Q: The target is the S24 family peptidase from Pasteurella multocida: NGEEDGGYFHIASDMLPHDIDTANLLAYLHLGDSMNPLFQDNDVLLINKLDKEIKMDFPFLLEFSGYSGVKKVSRNDFSNEYIIHSENKDFLPIYKPQNEVTIIGRVIWCSRFI

The starting minibinder is: FRLVYEPPDVESWLTPEDVERLVSGAVEIFFARAGLRGEEPDAVARLYDDGTLTIDLSVGEKKMHFLFFPPPQ

The predicted pose of the binder on its target:
């Protein structure tokens, strides 16, 4: 369960810290502890689908091999792989050929109800 | 809402006006999520030197936290 239809979550253009067209945004419900402490269970993440460029290690929403979720991603251009890892160090990194991973978008925002 | 703003020590991608607009939007989300009416939340916004912004909202025991990442570059 990686995505929620958030009828009670509203994304208004005036909530954005820069000029982003809301048609390219995705509200994603983060579940589990793999990104603790950066993203915690039930955080709502805002994803910019127009920003898919992996420049340095950073959280992205992605898909591979039946998995869909938010992970930190970096590149190894020598091996043509992505390094996919969790903020929570109890989770081991995963190495995947870049052509086996779909990058959906960059995480730009996190909200947490406490 | 009542805002305490802690600005960075360096020039940043957000102006104080930008921060206030983001806090206002965050308060709207907080009211919708918490079911609040007519209450005045406390807001603390902190813009860090690396461009990260946090907004912490509270009314009584209800709280909401926002984290904004600066754009890449």
């Amino acid at each position: 369960n990686g995505e929620e239809d958030g009828g009670y979550f509203h994304i208004a253009s005036d909530m954005l810290p820069h000029d982003i067209d809301t048609a390219n945004l995705l509200a994603y419900l983060h579940l589990g502890d793999s990104m603790n402490p950066l993203f915690q269970d039930n955080d709502v993440l805002l994803i910019n689908k127009l920003d898919k460029e992996i420049k340095m290690d950073f959280p992205f929403l992605l898909e591979f091999s039946g998995y869909s979720g938010v992970k930190k991603v970096s590149r190894n251009d020598f091996s043509n792989e992505y390094i996919i890892h969790s903020e929570n160090k109890d989770f081991l990194p995963i190495y995947k050929p870049q052509n086996e991973v779909t990058i959906i978008g960059r995480v730009i925002w996190c909200s947490r109800f406490i | 809402f009542r805002l305490v703003y802690e600005p960075p020590d360096v020039e940043s991608w957000l102006t104080p006006e930008d921060v206030e607009r983001l806090v206002s939007g965050a308060v709207e989300i907080f009211f919708a999520r918490a079911g609040l009416r007519g209450e005045e939340p406390d807001a603390v916004a902190r813009l860090y030197d690396d461009g990260t912004l946090t907004i912490d909202l509270s009314v009584g025991e209800k709280k909401m936290h926002f984290l904004f990442f600066p754009p890449p570059q």

A: All structures and binding effects here are computed estimates that only experiments could confirm.

Q: Tell me what L14Y/R33M/A34M does to affinity for the target.

A: It lowers predicted affinity sharply. Both methionines, on the binder's first helix, pack against target Phe113 as their predecessors do, and position 14 has no steady contact either way. Despite new contacts elsewhere, binder Phe30 loses target Phe113 and binder Phe66 loses target Trp109, so the methionines may crowd their neighbours. The starting design remains the incumbent.

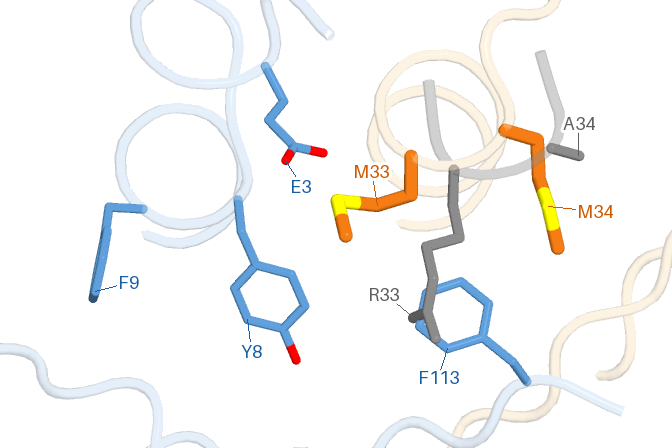
R33M and A34M near target Tyr8 and Phe113, with old side chains gray, new ones orange and target residues blue. The close-ups each come from a single predicted structure, whose polar contacts are dashed; the text follows the consensus of the predictions, so the two can differ.

Q: I'm tempted to drop V10D/T15S/D49P. Would I miss a better binder?

A: No, drop it; predicted binding declines. All three are loop positions with no steady hold on the target before or after, so the contacts don't explain the loss.

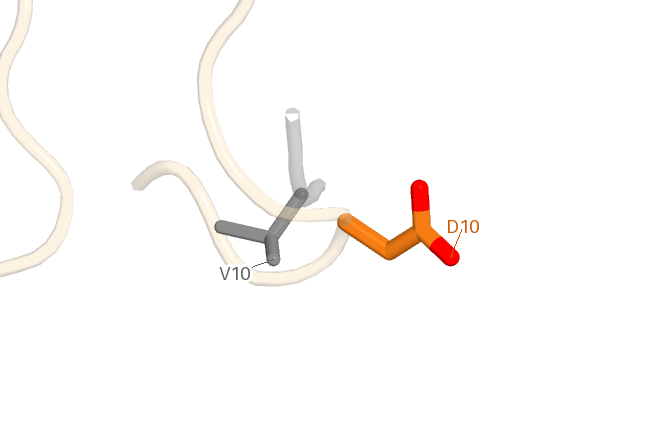
V10D, with no target residue close enough to draw.

Q: Does L67T/F69R weaken or strengthen the binder's grip?

A: It greatly weakens the predicted grip, leaving no reliable bound arrangement. Both positions lie on the binder's fourth strand, which pairs with a target strand through backbone hydrogen bonds. Binder Phe69 normally nestles among target Phe39, Phe58, Val107 and Ile108, a greasy site that probably suits charged arginine poorly.

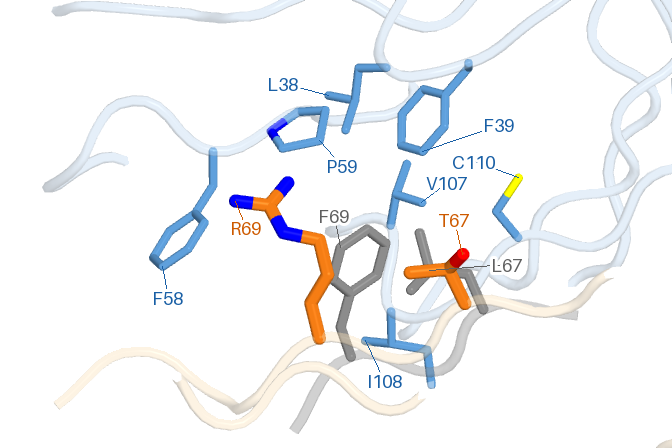
L67T and F69R near target Phe39, Phe58, Ile108 and Cys110.

Q: Would you expect R21M/I29T/A34G to help the binder engage?

A: No, it should hinder engagement severely. Met21 picks up target Asp14, but Thr29 gives up isoleucine's packing on target Trp109, and Gly34 only grazes target Phe113. Smaller side chains likely leave these aromatics less covered, and glycine can also loosen a helix.

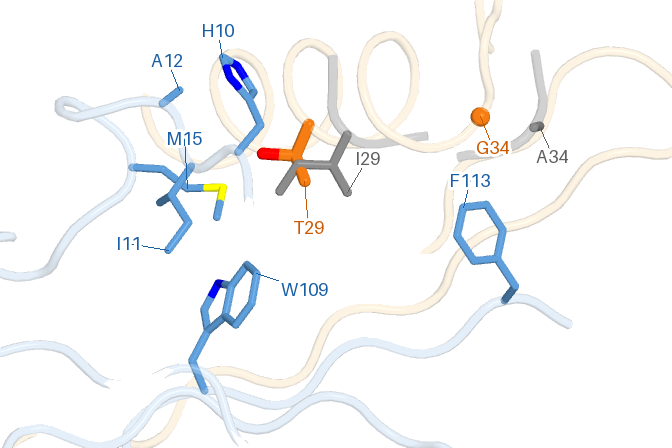
I29T and A34G near target Ile11, Trp109 and Phe113.

Q: What does L67V/F69M do to affinity?

A: Predicted affinity plunges, and the binder finds no convincing placement. The incumbent's Leu67 and Phe69 bond to the backbone of target Cys110 and Ile108. Methionine keeps position 69 hydrophobic, so the site may need a flat, rigid ring, although Val67 could share the blame.

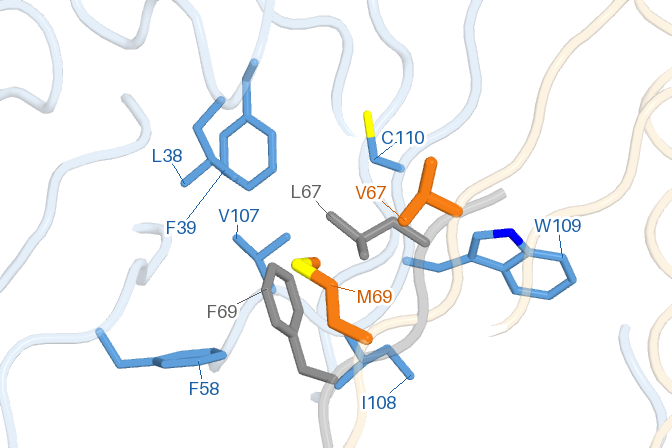
L67V and F69M near target Phe39, Phe58, Ile108 and Cys110.

Q: Would skipping W13Y/G25L/F66M cost me a better binder?

A: No, modelled binding is far poorer. Tyr13 loses a faint touch on target Pro17, while Met66 keeps phenylalanine's contacts with target Trp109 and Ser111. Leu25 newly reaches target Ile11, Leu16 and Trp109, but the binder shifts, and its Phe30 loses target Phe113. Bulk in place of a helix glycine may push it out of position.

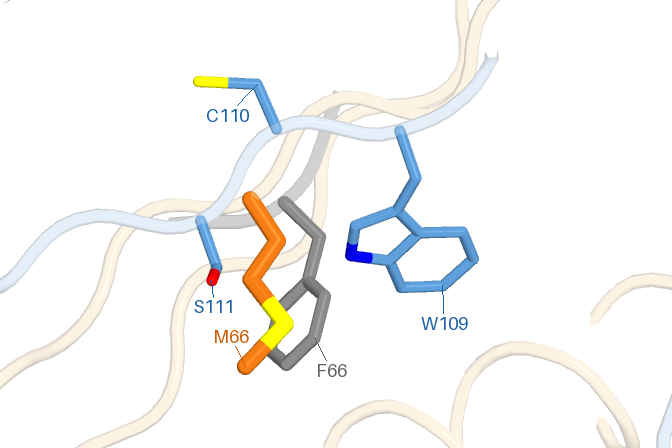
F66M near target Trp109, Cys110 and Ser111.

Q: Is the grip tighter or looser with F30M/A34W/F69V?

A: Much looser, by prediction, with no dependable complex. The mutations disturb both the helix residues covering target Phe113 and the ring lying against target Phe39 and Phe58. Valine may be too short for the latter site, but the effects can't be separated.

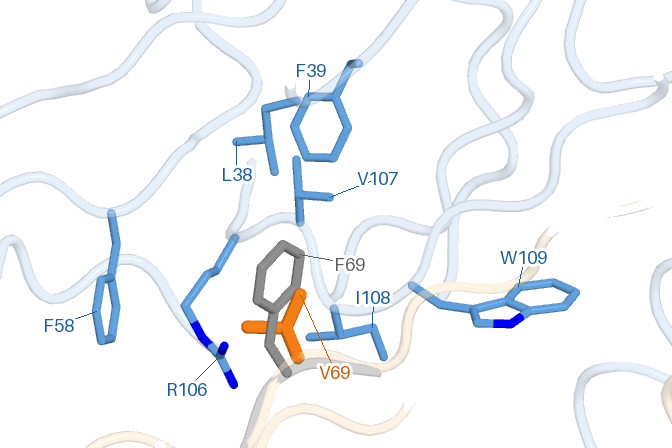
F69V near target Phe39, Phe58, Val107 and Ile108.

Q: Should L22N/A26E/L67I help engagement?

A: No, it should hinder it badly; the modelled binding position becomes uncertain. Binder Leu22 normally packs on target Met15, and Ala26 sits a helical turn along without steady contact. Making both polar plausibly spoils a hydrophobic face, though the strand mutation at 67 may contribute.

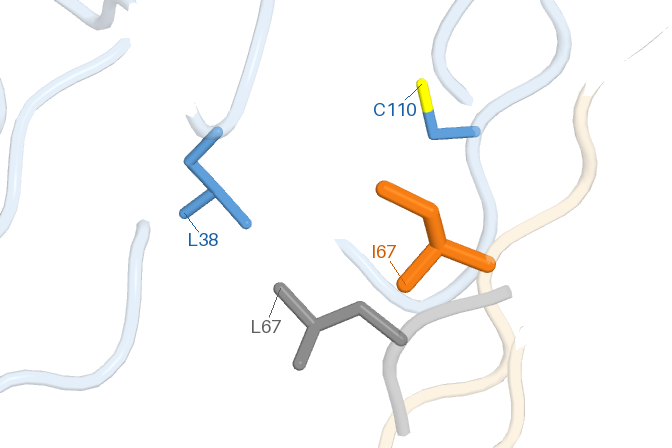
L67I near target Leu38 and Cys110.

Q: Tell me how H65F/P72W affects affinity.

A: It raises predicted affinity, making this variant the incumbent. Phe65 keeps histidine's backbone bond and packing with target Arg112. Trp72, in the tail, touches target Arg106 less than proline does, but binder Gln73 now packs on target Phe58 and hydrogen-bonds to Arg106. A resettled tail may account for the gain, though neither mutation is tested alone.

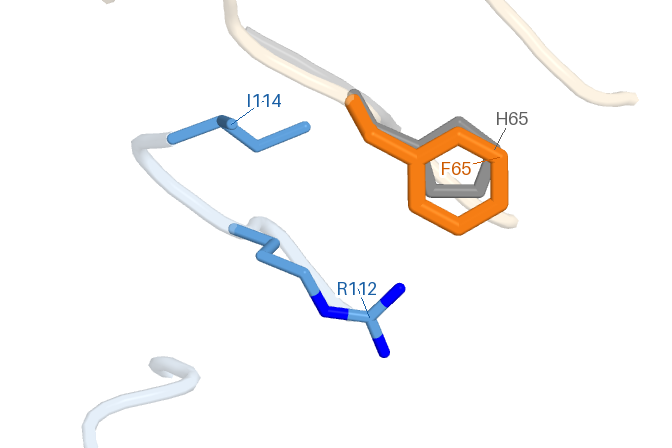
H65F near target Arg112 and Ile114.

Q: If I drop W13I/R33V/F66W, do I miss a better binder?

A: No, predicted binding collapses, with no trustworthy docking. In the incumbent, Trp13 rests on target Pro17, Arg33 hydrogen-bonds to target Tyr8 and packs on Phe113, and Phe66 meets target Met15, Trp109 and Ser111. Valine cannot supply arginine's bond or reach, but any of the three mutations could be responsible.

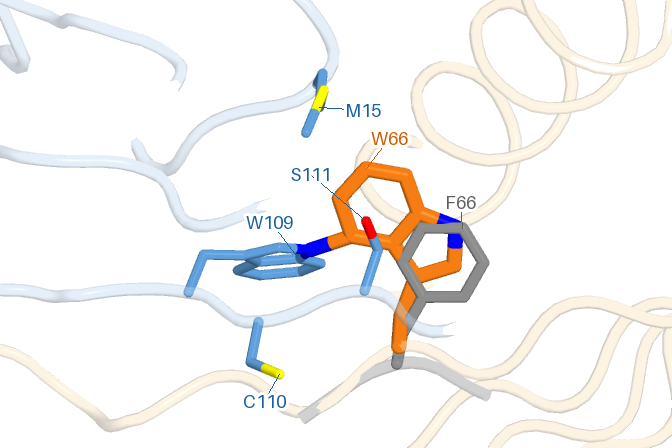
F66W near target Met15, Trp109 and Ser111.

Q: Does I29K/K63W/L67I strengthen or weaken the grip?

A: It weakens the computed grip. Along the strand, Trp63 adds packing on target Arg112 and Ile67 on target Cys110, with their backbone bonds intact. Lys29, however, abandons the cluster of target Tyr8, Ile11 and Trp109 that isoleucine occupies, and that hydrophobic loss probably outweighs the additions.

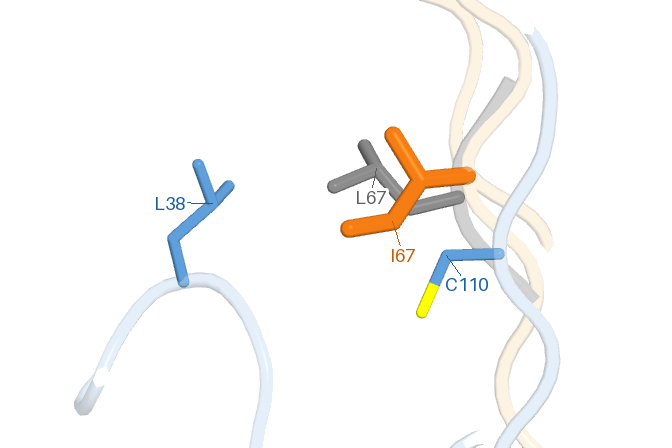
L67I near target Leu38 and Cys110.

Q: Would you expect A26F/I29R/A34L to aid engagement?

A: No, it should hinder it. Phe26 gains packing on target Met15 and Trp109, and Arg29 leaves isoleucine's cluster for target Ala12, Met15 and a salt bridge with Asp14. But binder Glu28 comes near that same negative charge, and binder Phe30, Arg33 and Leu34 all lose target Phe113. The new contacts seem a poor trade.

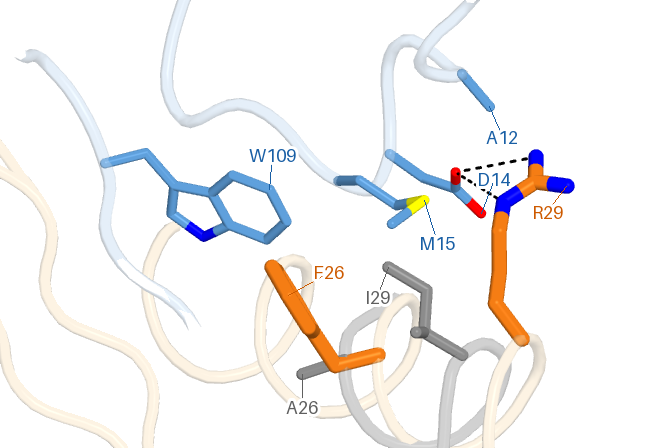
I29R and A26F near target Ala12, Asp14, Met15 and Trp109, with the old binder laid onto the new pose.

Q: What happens to affinity with A34F/F65L?

A: It falls in the prediction. Leu65 retains its hold on target Arg112 and adds Ile114. Phe34 packs on target Phe113, as alanine does, but binder Phe30 loses that contact, again suggesting that bulk at 34 displaces a useful neighbour.

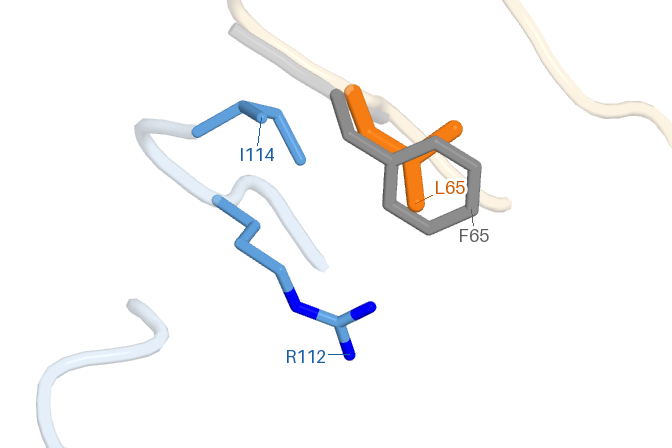
F65L near target Arg112 and Ile114.

Q: I'm inclined to discard G25A/F65R/L67T. Would I lose a better binder?

A: No, expected binding declines. Ala25 gains packing on target Met15 and Trp109, yet binder Ile29 loses target Ile11 and binder Phe30 loses target Phe113. The backbone bonds at 65 and 67 survive, but Arg65 packs on target Ile114 instead of Arg112, perhaps repelled by the like charge.

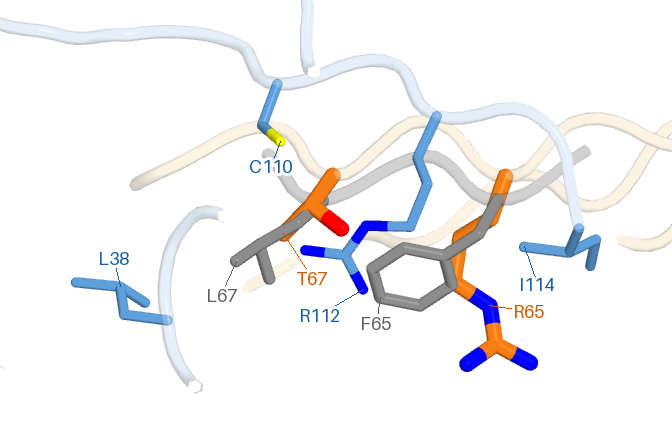
F65R and L67T near target Cys110, Arg112 and Ile114.

Q: Does Y48H/F66W/W72P loosen or tighten the grip?

A: It tightens the predicted grip, and this variant becomes the incumbent. Trp66 keeps target Trp109 and Ser111 and reaches Tyr8 in place of Met15. Pro72 restores packing on target Arg106, although binder Gln73 loses its contacts and Ile29 loses target Trp109. Position 48, on the second strand, stays off the interface. The larger ring at 66 may help, and the earlier failure containing F66W now seems more likely due to its companions.

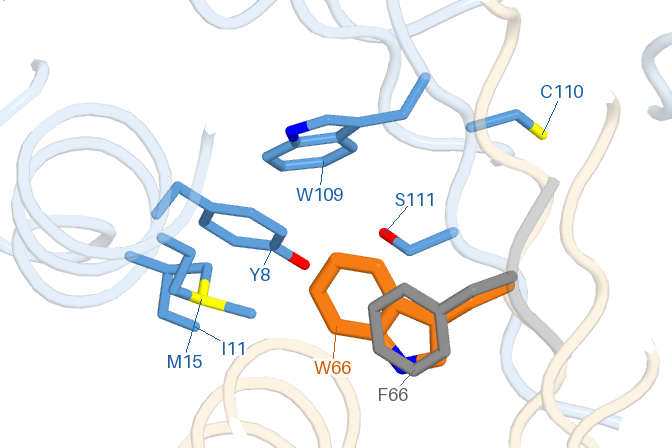
F66W near target Tyr8, Met15, Trp109 and Ser111.

Q: Should F68H/F69M/P71A help the binder engage?

A: No, it should hurt greatly, and no credible complex emerges. The variant replaces binder Phe68 on target Trp109, Pro71 on target His18, and Phe69 in its hydrophobic site. Every variant lacking Phe69 so far loses its placement, which implicates that ring, though it never changes alone.

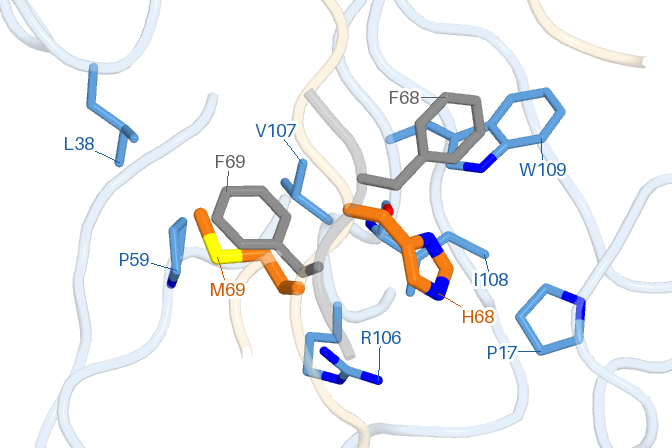
F68H and F69M near target Pro17, Val107, Ile108 and Trp109.

Q: Tell me what V10T/F65H/F68I does to affinity.

A: It raises computed affinity, giving a new incumbent. Ile68 keeps phenylalanine's contact with target Trp109 and adds Leu16. Binder Trp66 gains a hydrogen bond to target Ser111, and the backbone of binder Phe69 gains one to target His18. Contacts at 65 are unchanged and Thr10 has no steady ones, so compact, strand-favoring isoleucine is the likeliest contributor, perhaps letting the strand seat better.

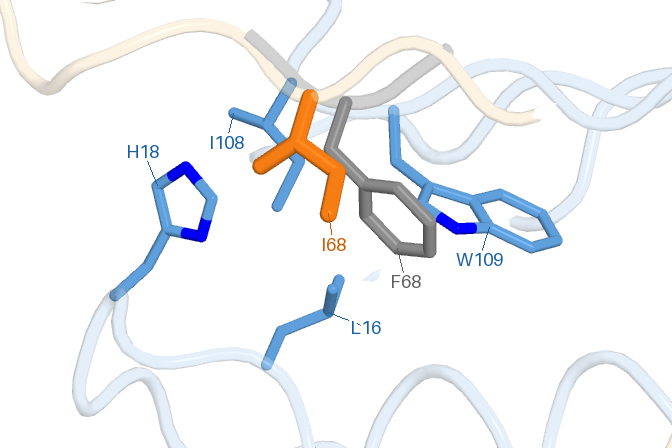
F68I near target Leu16, His18, Ile108 and Trp109.

Q: Would leaving out M64Y/L67Y/P72E mean missing a better binder?

A: No, predicted binding drops steeply despite new polar contacts. Tyr64 hydrogen-bonds to target Ser111, Tyr67 to target Arg112, and Glu72 replaces proline's packing with a salt bridge to target Arg106. Meanwhile, the newly gained contacts of binder Trp66, Ile68 and Phe69 disappear. Tyr64 may compete with Trp66 for the target serine, and polar groups pay a price for shedding water.

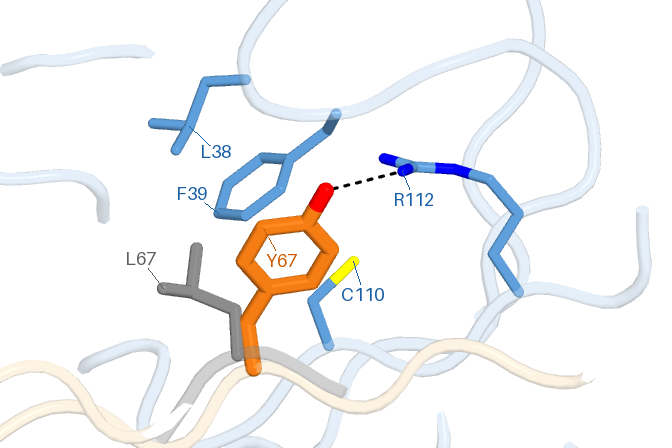
L67Y near target Leu38, Phe39, Cys110 and Arg112.

Q: Does W66Y/Q73Y strengthen or weaken the grip?

A: It weakens the modelled grip considerably. Tyr66 still packs on target Met15, Trp109 and Ser111, but lacks the Ala12 contact and Ser111 hydrogen bond that tryptophan makes in the incumbent. Binder Ile68 also slips from target Leu16 to Pro17. Position 73 only brushes target Lys55 either way, so losing tryptophan is the probable cause.

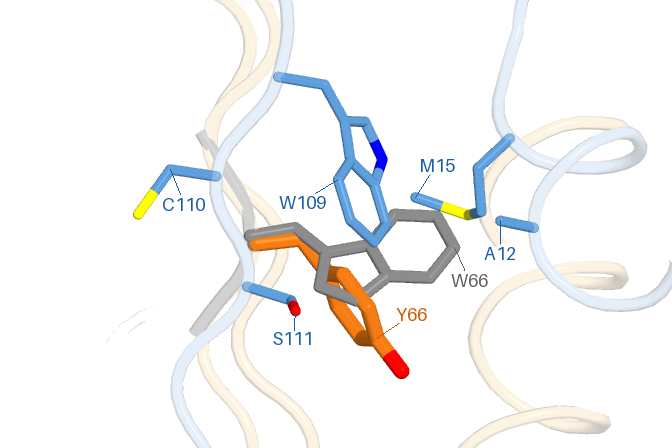
W66Y near target Ala12, Met15, Trp109 and Ser111.

Q: Which design is best overall?

A: The incumbent, predicted to bind far better than the start and with a confidently modelled interface. Positions 65 and 72 have reverted, so it carries V10T/Y48H/F66W/F68I: FRLVYEPPDTESWLTPEDVERLVSGAVEIFFARAGLRGEEPDAVARLHDDGTLTIDLSVGEKKMHWLIFPPPQ

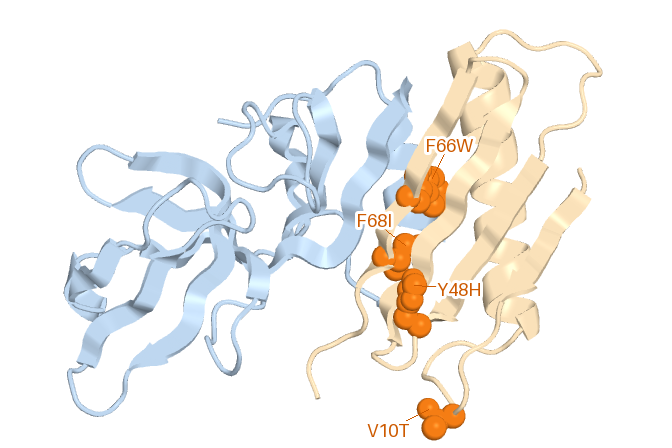
The final complex, with the target pale blue, the binder pale orange and side chains that differ from the start as orange spheres.

Q: What does this target want from a binder?

A: The predictions favor a strand whose residues 63, 65, 67 and 69 pair with the backbone of target Ile114, Arg112, Cys110 and Ile108. Along it, they favor phenylalanine at 69 against target Phe39 and Phe58, with tryptophan at 66 and isoleucine at 68 on target Trp109. Position 65 accepts histidine or phenylalanine, and no variant replacing Leu67 improves.

On the binder's helix, they favor hydrophobic Leu22 against target Met15 and Ile29 against target Tyr8 and Ile11. Binder Phe30, Arg33 and a small Ala34 cover target Phe113, along with Met64 from the strand.

They disfavor replacing Phe69, putting polar or charged residues at 22 or 29, enlarging Gly25 or Ala34, and gaining salt bridges at the expense of existing packing. Since every variant combines mutations, these preferences at individual positions remain inferences.